# Mutations in a nanobody directed against a RelE/ParE family toxin

The target was a type II toxin-antitoxin system RelE/ParE family toxin.

Target sequence: MKVDKHYNIKWTETALKSLKRIDKESAIRIINSVEDLSIDPFRYVKKLRGYPLYSLRVGDYRVILAIDVGSRSIIVLYVEYRRRAYRKLR

Starting nanobody, numbered sequentially along the chain: EVQLQASGGGLVQPGGSLRLSCAASGIDFIIAVMSWYRQAPGKQREVVATIRANGRTNYQDSVEGRFTISRDMAKNTVYLQMNSLKPEDTAVYFCNAEVLTLSRDSYWGQGTQVTVSS

Predicted starting complex, target first:
Amino acid sequence: MKVDKHYNIKWTETALKSLKRIDKESAIRIINSVEDLSIDPFRYVKKLRGYPLYSLRVGDYRVILAIDVGSRSIIVLYVEYRRRAYRKLR
Amino acid sequence: EVQLQASGGGLVQPGGSLRLSCAASGIDFIIAVMSWYRQAPGKQREVVATIRANGRTNYQDSVEGRFTISRDMAKNTVYLQMNSLKPEDTAVYFCNAEVLTLSRDSYWGQGTQVTVSS
Repeated sequence: MKVDKHYNIKWTETALKSLKRIDKESAIRIINSVEDLSIDPFRYVKKLRGYPLYSLRVGDYRVILAIDVGSRSIIVLYVEYRRRAYRKLR
Repeated sequence: EVQLQASGGGLVQPGGSLRLSCAASGIDFIIAVMSWYRQAPGKQREVVATIRANGRTNYQDSVEGRFTISRDMAKNTVYLQMNSLKPEDTAVYFCNAEVLTLSRDSYWGQGTQVTVSS
């Protein structure tokens, strides 16, 4: 148990639904990478241009996040497949 | 309905071993932080071991090297392997799940008694 300035990670319902559509190995890899953000989120994420949001790359997936420095919270908003597939063509 | 079912307690001699199990249902185990707590008579409940959603573990100093927390993702079960047991390990042991949703709800199992006595 660590007492320090870790960020609290919280998953939205939309993000959880995204994980459930993804193969188990990739979902676990995504969860692991998101958990690693709790110590220093800004080291690993890229700010989305034009939006107050961030992304974390995990293999072929991109995790979209909100980061609130004041409350030290990371809100996982959704997960998308990075490659331009059916999602881009809808 | 969320249910945490702890088992595996018992009476054991000093130096002995026990393995506790906690089967979880009704929660998203993949984003759960699972912990074992214990409460000795007249004492406050204290955390013994934690396994985070990414599999990282943490231990109370008094049990590190003797106790091992682990989990089986396929069975939604968390374990506590307790070796080299001492009389001061005597307590009721509880499993806890904190699910990392927006509310970060916490759930408790019923306790299982561990008694270490010669």

All structures, and all judgments of whether a mutation strengthened, weakened or preserved binding, came from computation rather than measurement.

## Trial 1: D to E at position 28

In the presence of D to E at position 28, predicted binding appeared enhanced. This CDR1 residue formed a salt bridge with target K20 both before and after the mutation. Glutamate carries the same charge on a longer side chain, which may have reached the lysine more comfortably. E28 was carried forward, and this variant became the parent sequence, the best design so far.

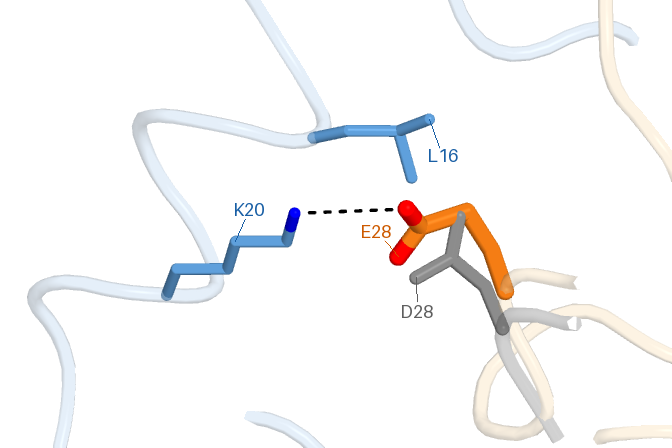
D to E at binder position 28 near target L16 and K20, with the old side chain gray, the new one orange and target residues blue. These views use one predicted model apiece and draw its polar contacts as dashes; the text goes by what most predictions agree on, which may be fewer bonds.

## Trial 2: R to F at position 52

Once R to F at position 52 was introduced, the nanobody became a much weaker predicted binder than the parent sequence. R52, in CDR2, had only grazed target E35, yet the variant could not be placed reliably on the target. The positive charge may have mattered even without close contact, and phenylalanine offers an acidic neighbour no such attraction. R52 was retained.

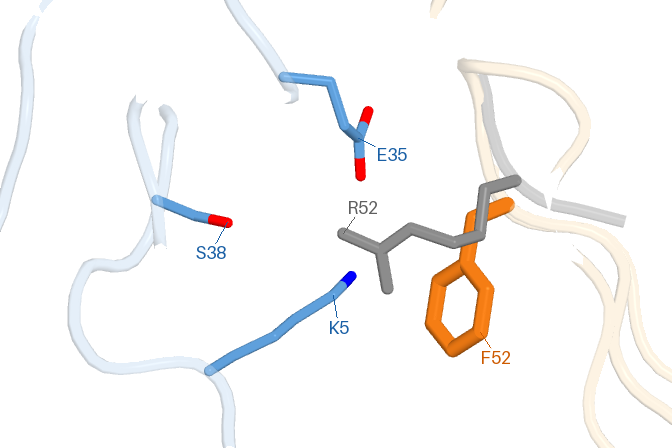
R to F at binder position 52, with target K5, E35 and S38.

## Trial 3: E to S at position 28

With E to S at position 28, the binder was expected to grip the target far more loosely than the parent sequence did. E28 had paired with target K20, whereas the serine variant yielded no dependable binding arrangement. Serine, short and neutral, cannot form that salt bridge, which probably explained the loss. E28 stayed.

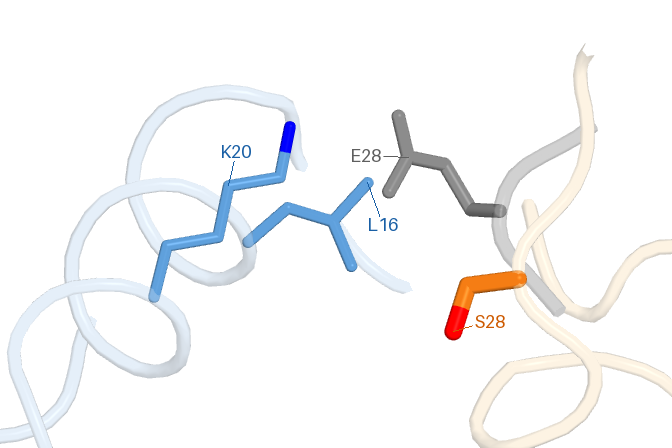
E to S at binder position 28, overlaid on the earlier design's pose, with target L16 and K20.

## Trial 4: R to Q at position 56

When the variant with R to Q at position 56 was set against the parent sequence, its computed binding was markedly inferior. R56, in CDR2, had formed a salt bridge with target D36, and with glutamine the position of the binder became uncertain. Hydrogen-bonding capacity alone was apparently no substitute for the charge and reach of arginine. The mutation was discarded.

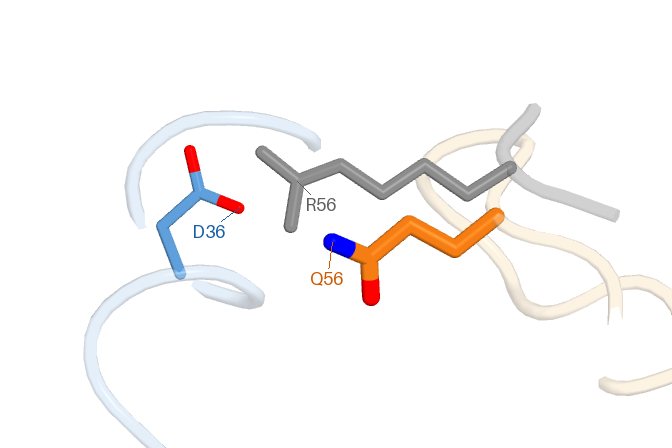
R to Q at binder position 56, with target D36.

## Trial 5: I to M at position 30

Against the target, the variant with I to M at position 30 was predicted to perform better than the parent sequence. Both side chains at this CDR1 position rested against target I31, in a helix. Methionine is unbranched and more flexible, and may have fitted that hydrophobic surface more closely. M30 joined E28 in the parent sequence.

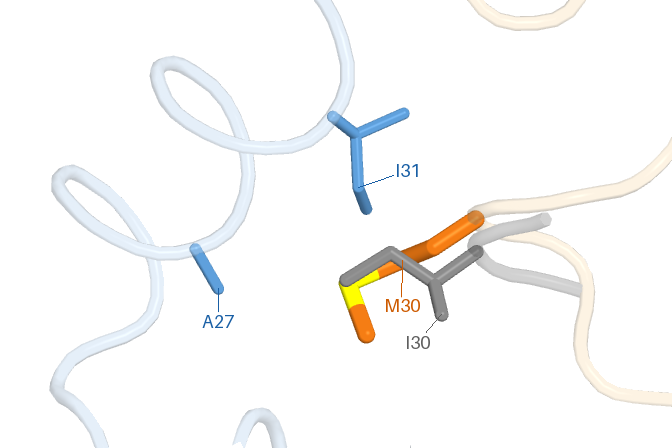
I to M at binder position 30, with target A27 and I31.

## Trial 6: L to F at position 102

In the presence of L to F at position 102, modelled binding appeared diminished. L102, in CDR3, had lain against target T12 and I75. Phenylalanine kept the contact with I75 but exchanged T12 for target K10, suggesting that the rigid ring sat differently and less favorably. The parent sequence kept L102.

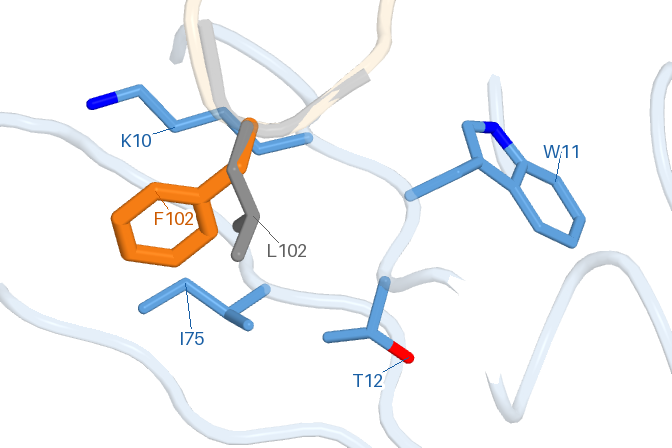
L to F at binder position 102, with target K10, W11, T12 and I75.

## Trial 7: L to P at position 102

Once L to P at position 102 was introduced, the nanobody became a far weaker binder in the predictions. In place of the leucine's contacts with target T12 and I75, no credible complex emerged. Proline restricts the backbone and lacks an amide hydrogen, so it may have distorted CDR3. It was not adopted.

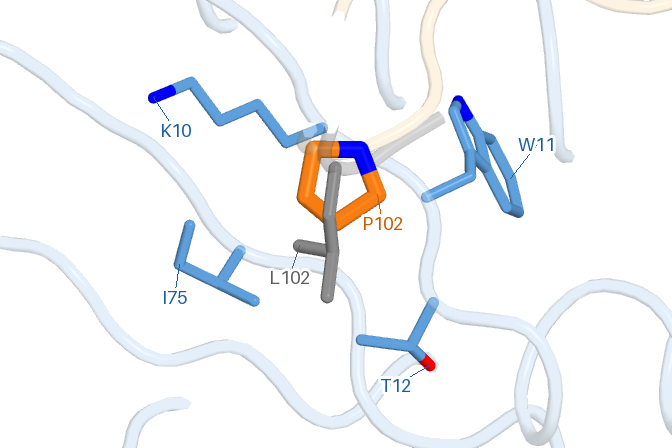
L to P at binder position 102, with target K10, W11, T12 and I75.

## Trial 8: R to K at position 104

After R to K at position 104, the binder was expected to hold the target more loosely than the parent sequence did. R104, in CDR3, had packed against target N8 and K10 and hydrogen-bonded to the backbone of target I9. Lysine merely brushed N8, although binder L102 gained contact with K10. Since charge was conserved, the reach and hydrogen bonding of the guanidinium group seemed to matter along this strand. R104 remained.

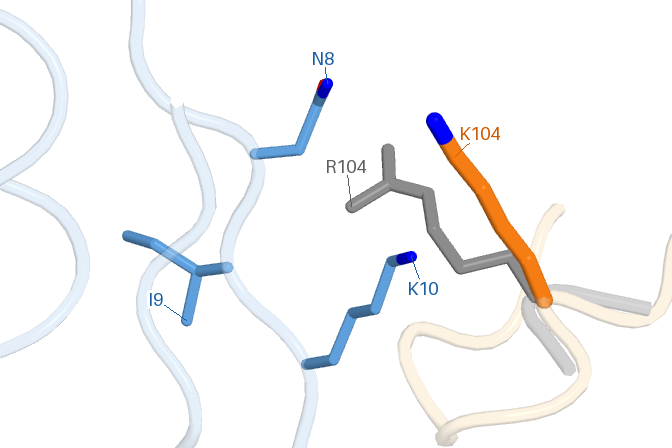
R to K at binder position 104, with target N8, I9 and K10.

## Trial 9: L to Y at position 100

Compared with the parent sequence, the variant with L to Y at position 100 had greatly inferior predicted binding. The backbone of L100, in CDR3, had hydrogen-bonded to that of target W11, but the tyrosine variant could not be positioned with confidence. Because that bond involves no side-chain atoms, the effect was presumably indirect, perhaps a poor fit of the ring. L100 was kept.

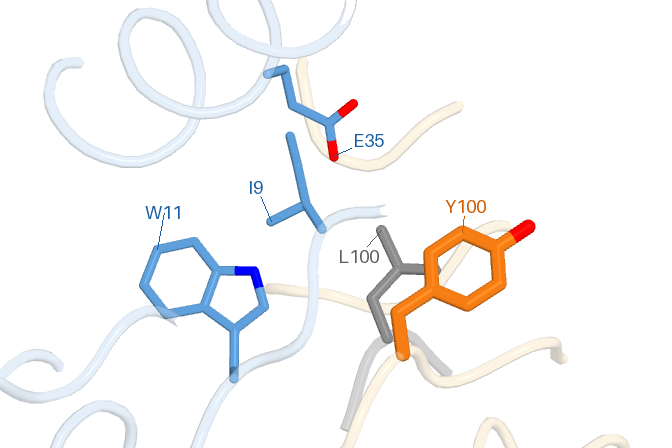
L to Y at binder position 100, with target I9, W11 and E35.

## Trial 10: N to D at position 54

The variant with N to D at position 54 performed much worse than the parent sequence in the calculations. N54, in CDR2, had nestled against target N32 and E35 and hydrogen-bonded to target D36. Aspartate gave no reliable complex. It resembles asparagine in shape but cannot donate a side-chain hydrogen bond, and the target's nearby acids probably repelled it. The mutation was dropped.

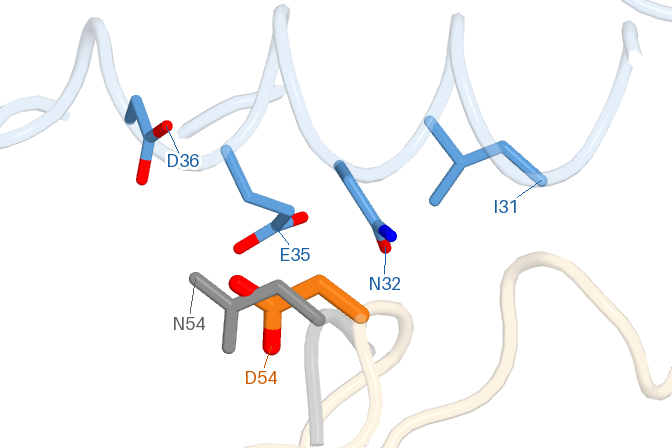
N to D at binder position 54, with target I31, N32, E35 and D36.

## Trial 11: R to I at position 56

In the presence of R to I at position 56, computed binding appeared reduced. The salt bridge with target D36 disappeared, and isoleucine made no lasting contact of its own. Binder R52 gained a salt bridge with target E35, which may have softened the loss. Both neutral replacements thus pointed to a role for the charge of R56, which was retained.

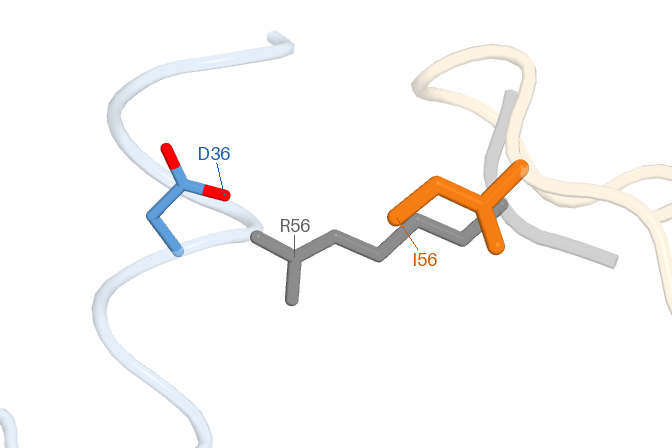
R to I at binder position 56, with target D36.

## Trial 12: L to D at position 100

Once L to D at position 100 was introduced, the nanobody became a much weaker predicted binder. Leucine had supported the backbone hydrogen bond with target W11, whereas aspartate left the binding arrangement unresolved. Like tyrosine, it may have fitted poorly, here with the added cost of a charge beside a hydrophobic residue. The parent sequence was unchanged.

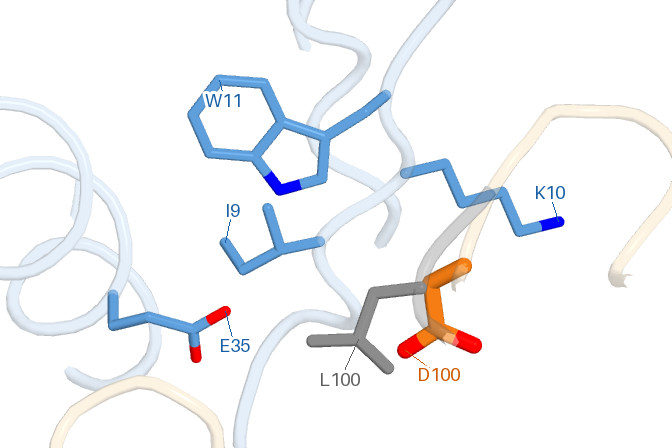
L to D at binder position 100, with target I9, K10, W11 and E35.

## Trial 13: R to W at position 104

With R to W at position 104, the binder was expected to grip far more loosely than the parent sequence did. Arginine had engaged target N8, K10 and the backbone of I9, but no trustworthy complex was obtained with tryptophan. The bulky, rigid indole probably could not reproduce those contacts. R104 was again kept.

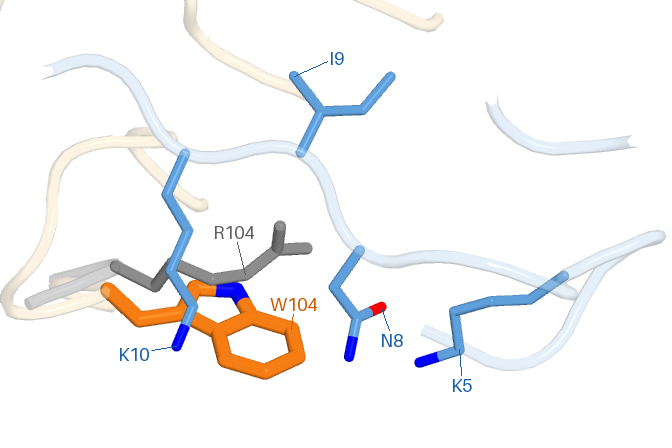
R to W at binder position 104, with target K5, N8, I9 and K10.

## Trial 14: A to P at position 53

When the variant with A to P at position 53 was set against the parent sequence, its predicted binding was far superior. Proline, like alanine, sat against target E35, but the surrounding contacts shifted. Binder R52 gained a salt bridge with E35, and binder R104 hydrogen-bonded to target N8 instead of the I9 backbone. Binder N54 lost its hydrogen bond to target D36, and binder I31 its contact with target I31. Proline may have stiffened CDR2 in a shape that presented R52 well. P53 entered the parent sequence alongside E28 and M30.

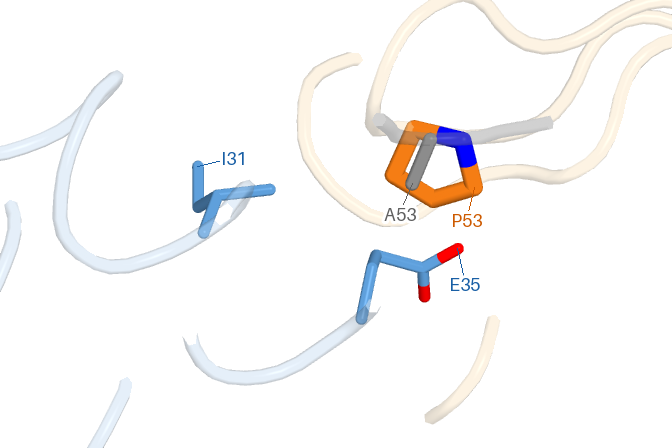
A to P at binder position 53, with target I31 and E35.

## Trial 15: L to V at position 100

The variant with L to V at position 100 was computed to perform far worse than the parent sequence. The backbone hydrogen bond with target W11 survived. Binder I31 regained contact with target I31, while binder R104 lost its hydrogen bond to target N8. These shifts did not readily explain so large a decline. With tyrosine, aspartate and valine all disfavored, the particular shape of leucine seemed important, and L100 stayed.

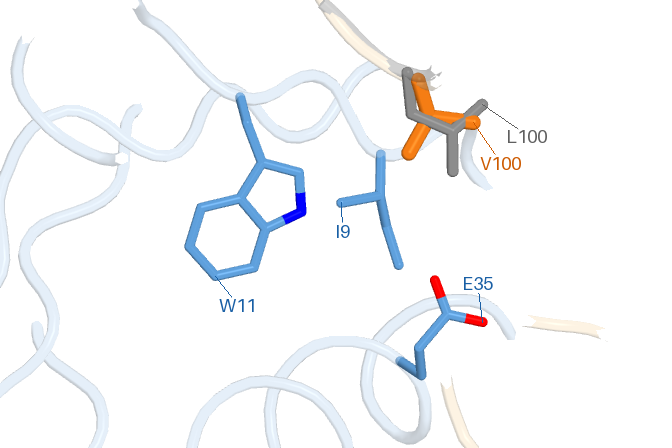
L to V at binder position 100, with target I9, W11 and E35.

## Trial 16: L to E at position 102

In the presence of L to E at position 102, predicted binding appeared essentially unaffected. Leucine had by now packed against target K10 and T12, whereas glutamate only skimmed these and target W11. The hydrogen bond from binder R104 returned from target N8 to the I9 backbone. Attraction to K10 may have offset the lost packing, although no salt bridge appeared. Backbone and side-chain flexibility thus seemed more important here than hydrophobicity. With no clear gain, L102 was retained.

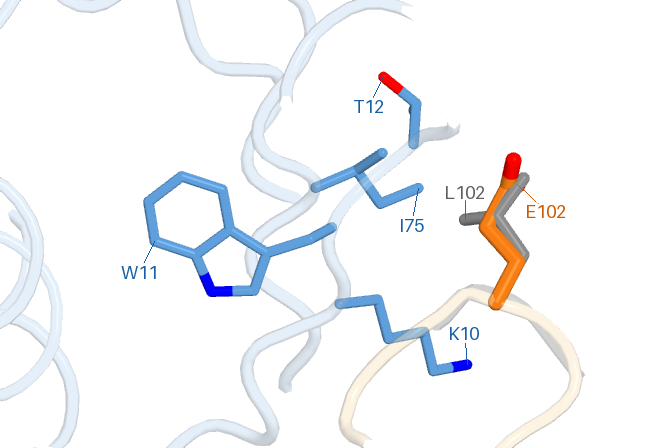
L to E at binder position 102, with target K10, W11, T12 and I75.

## Trial 17: R to Q at position 52

Once R to Q at position 52 was introduced, the nanobody became a far weaker binder in the model. The salt bridge with target E35 gave way to a glancing contact. Binder I31 again met target I31, and binder R104 bonded to the target's I9 backbone instead of N8. As with phenylalanine, removing the positive charge near E35 was the likeliest cause. R52 was kept.

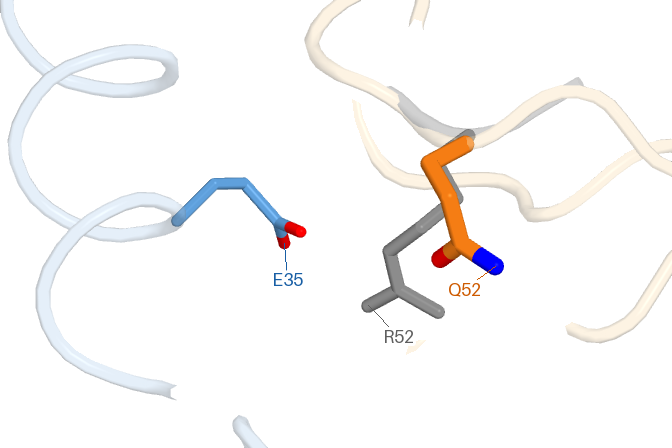
R to Q at binder position 52, with target E35.

## The final design

The best design came from trial 14 and carried D to E at position 28, I to M at position 30 and A to P at position 53. Its interface was modelled with confidence, and its predicted binding far exceeded that of the starting nanobody.

Final sequence: EVQLQASGGGLVQPGGSLRLSCAASGIEFMIAVMSWYRQAPGKQREVVATIRPNGRTNYQDSVEGRFTISRDMAKNTVYLQMNSLKPEDTAVYFCNAEVLTLSRDSYWGQGTQVTVSS

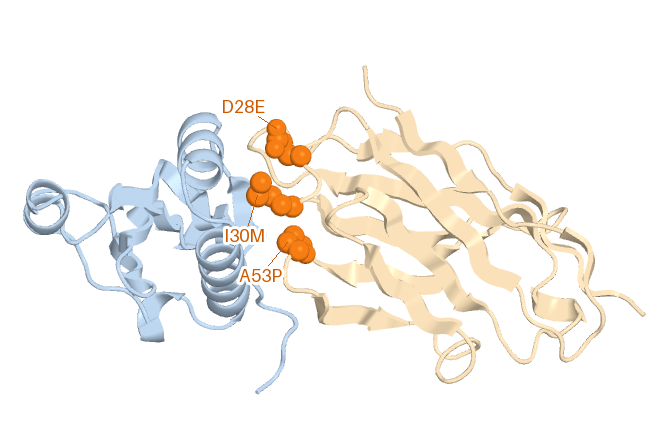
The whole final complex, with the target pale blue, the binder pale orange and side chains that differ from the start as orange spheres.

## What the target wants from a binder

In CDR1, the predictions favored an acid at position 28, preferably glutamate, opposite target K20, and methionine at position 30 against target I31. Binder I31, never varied, packed against target W11 and L16.

In CDR2, they favored complementing the target's acidic helix with arginine at position 52 for E35, proline at 53 and a neutral amide at 54 against N32 and E35. Arginine was also preferred at 56, although its salt bridge with target D36 was not among the final contacts.

In CDR3, they favored leucine at position 100, with its backbone bonded to target W11, and arginine at 104 against target N8 and K10. Position 102 accepted leucine or glutamate.

The predictions argued against neutralizing positions 28, 52 or 56, placing an acid at 54, using phenylalanine or proline at 102, or replacing L100 or R104, even conservatively.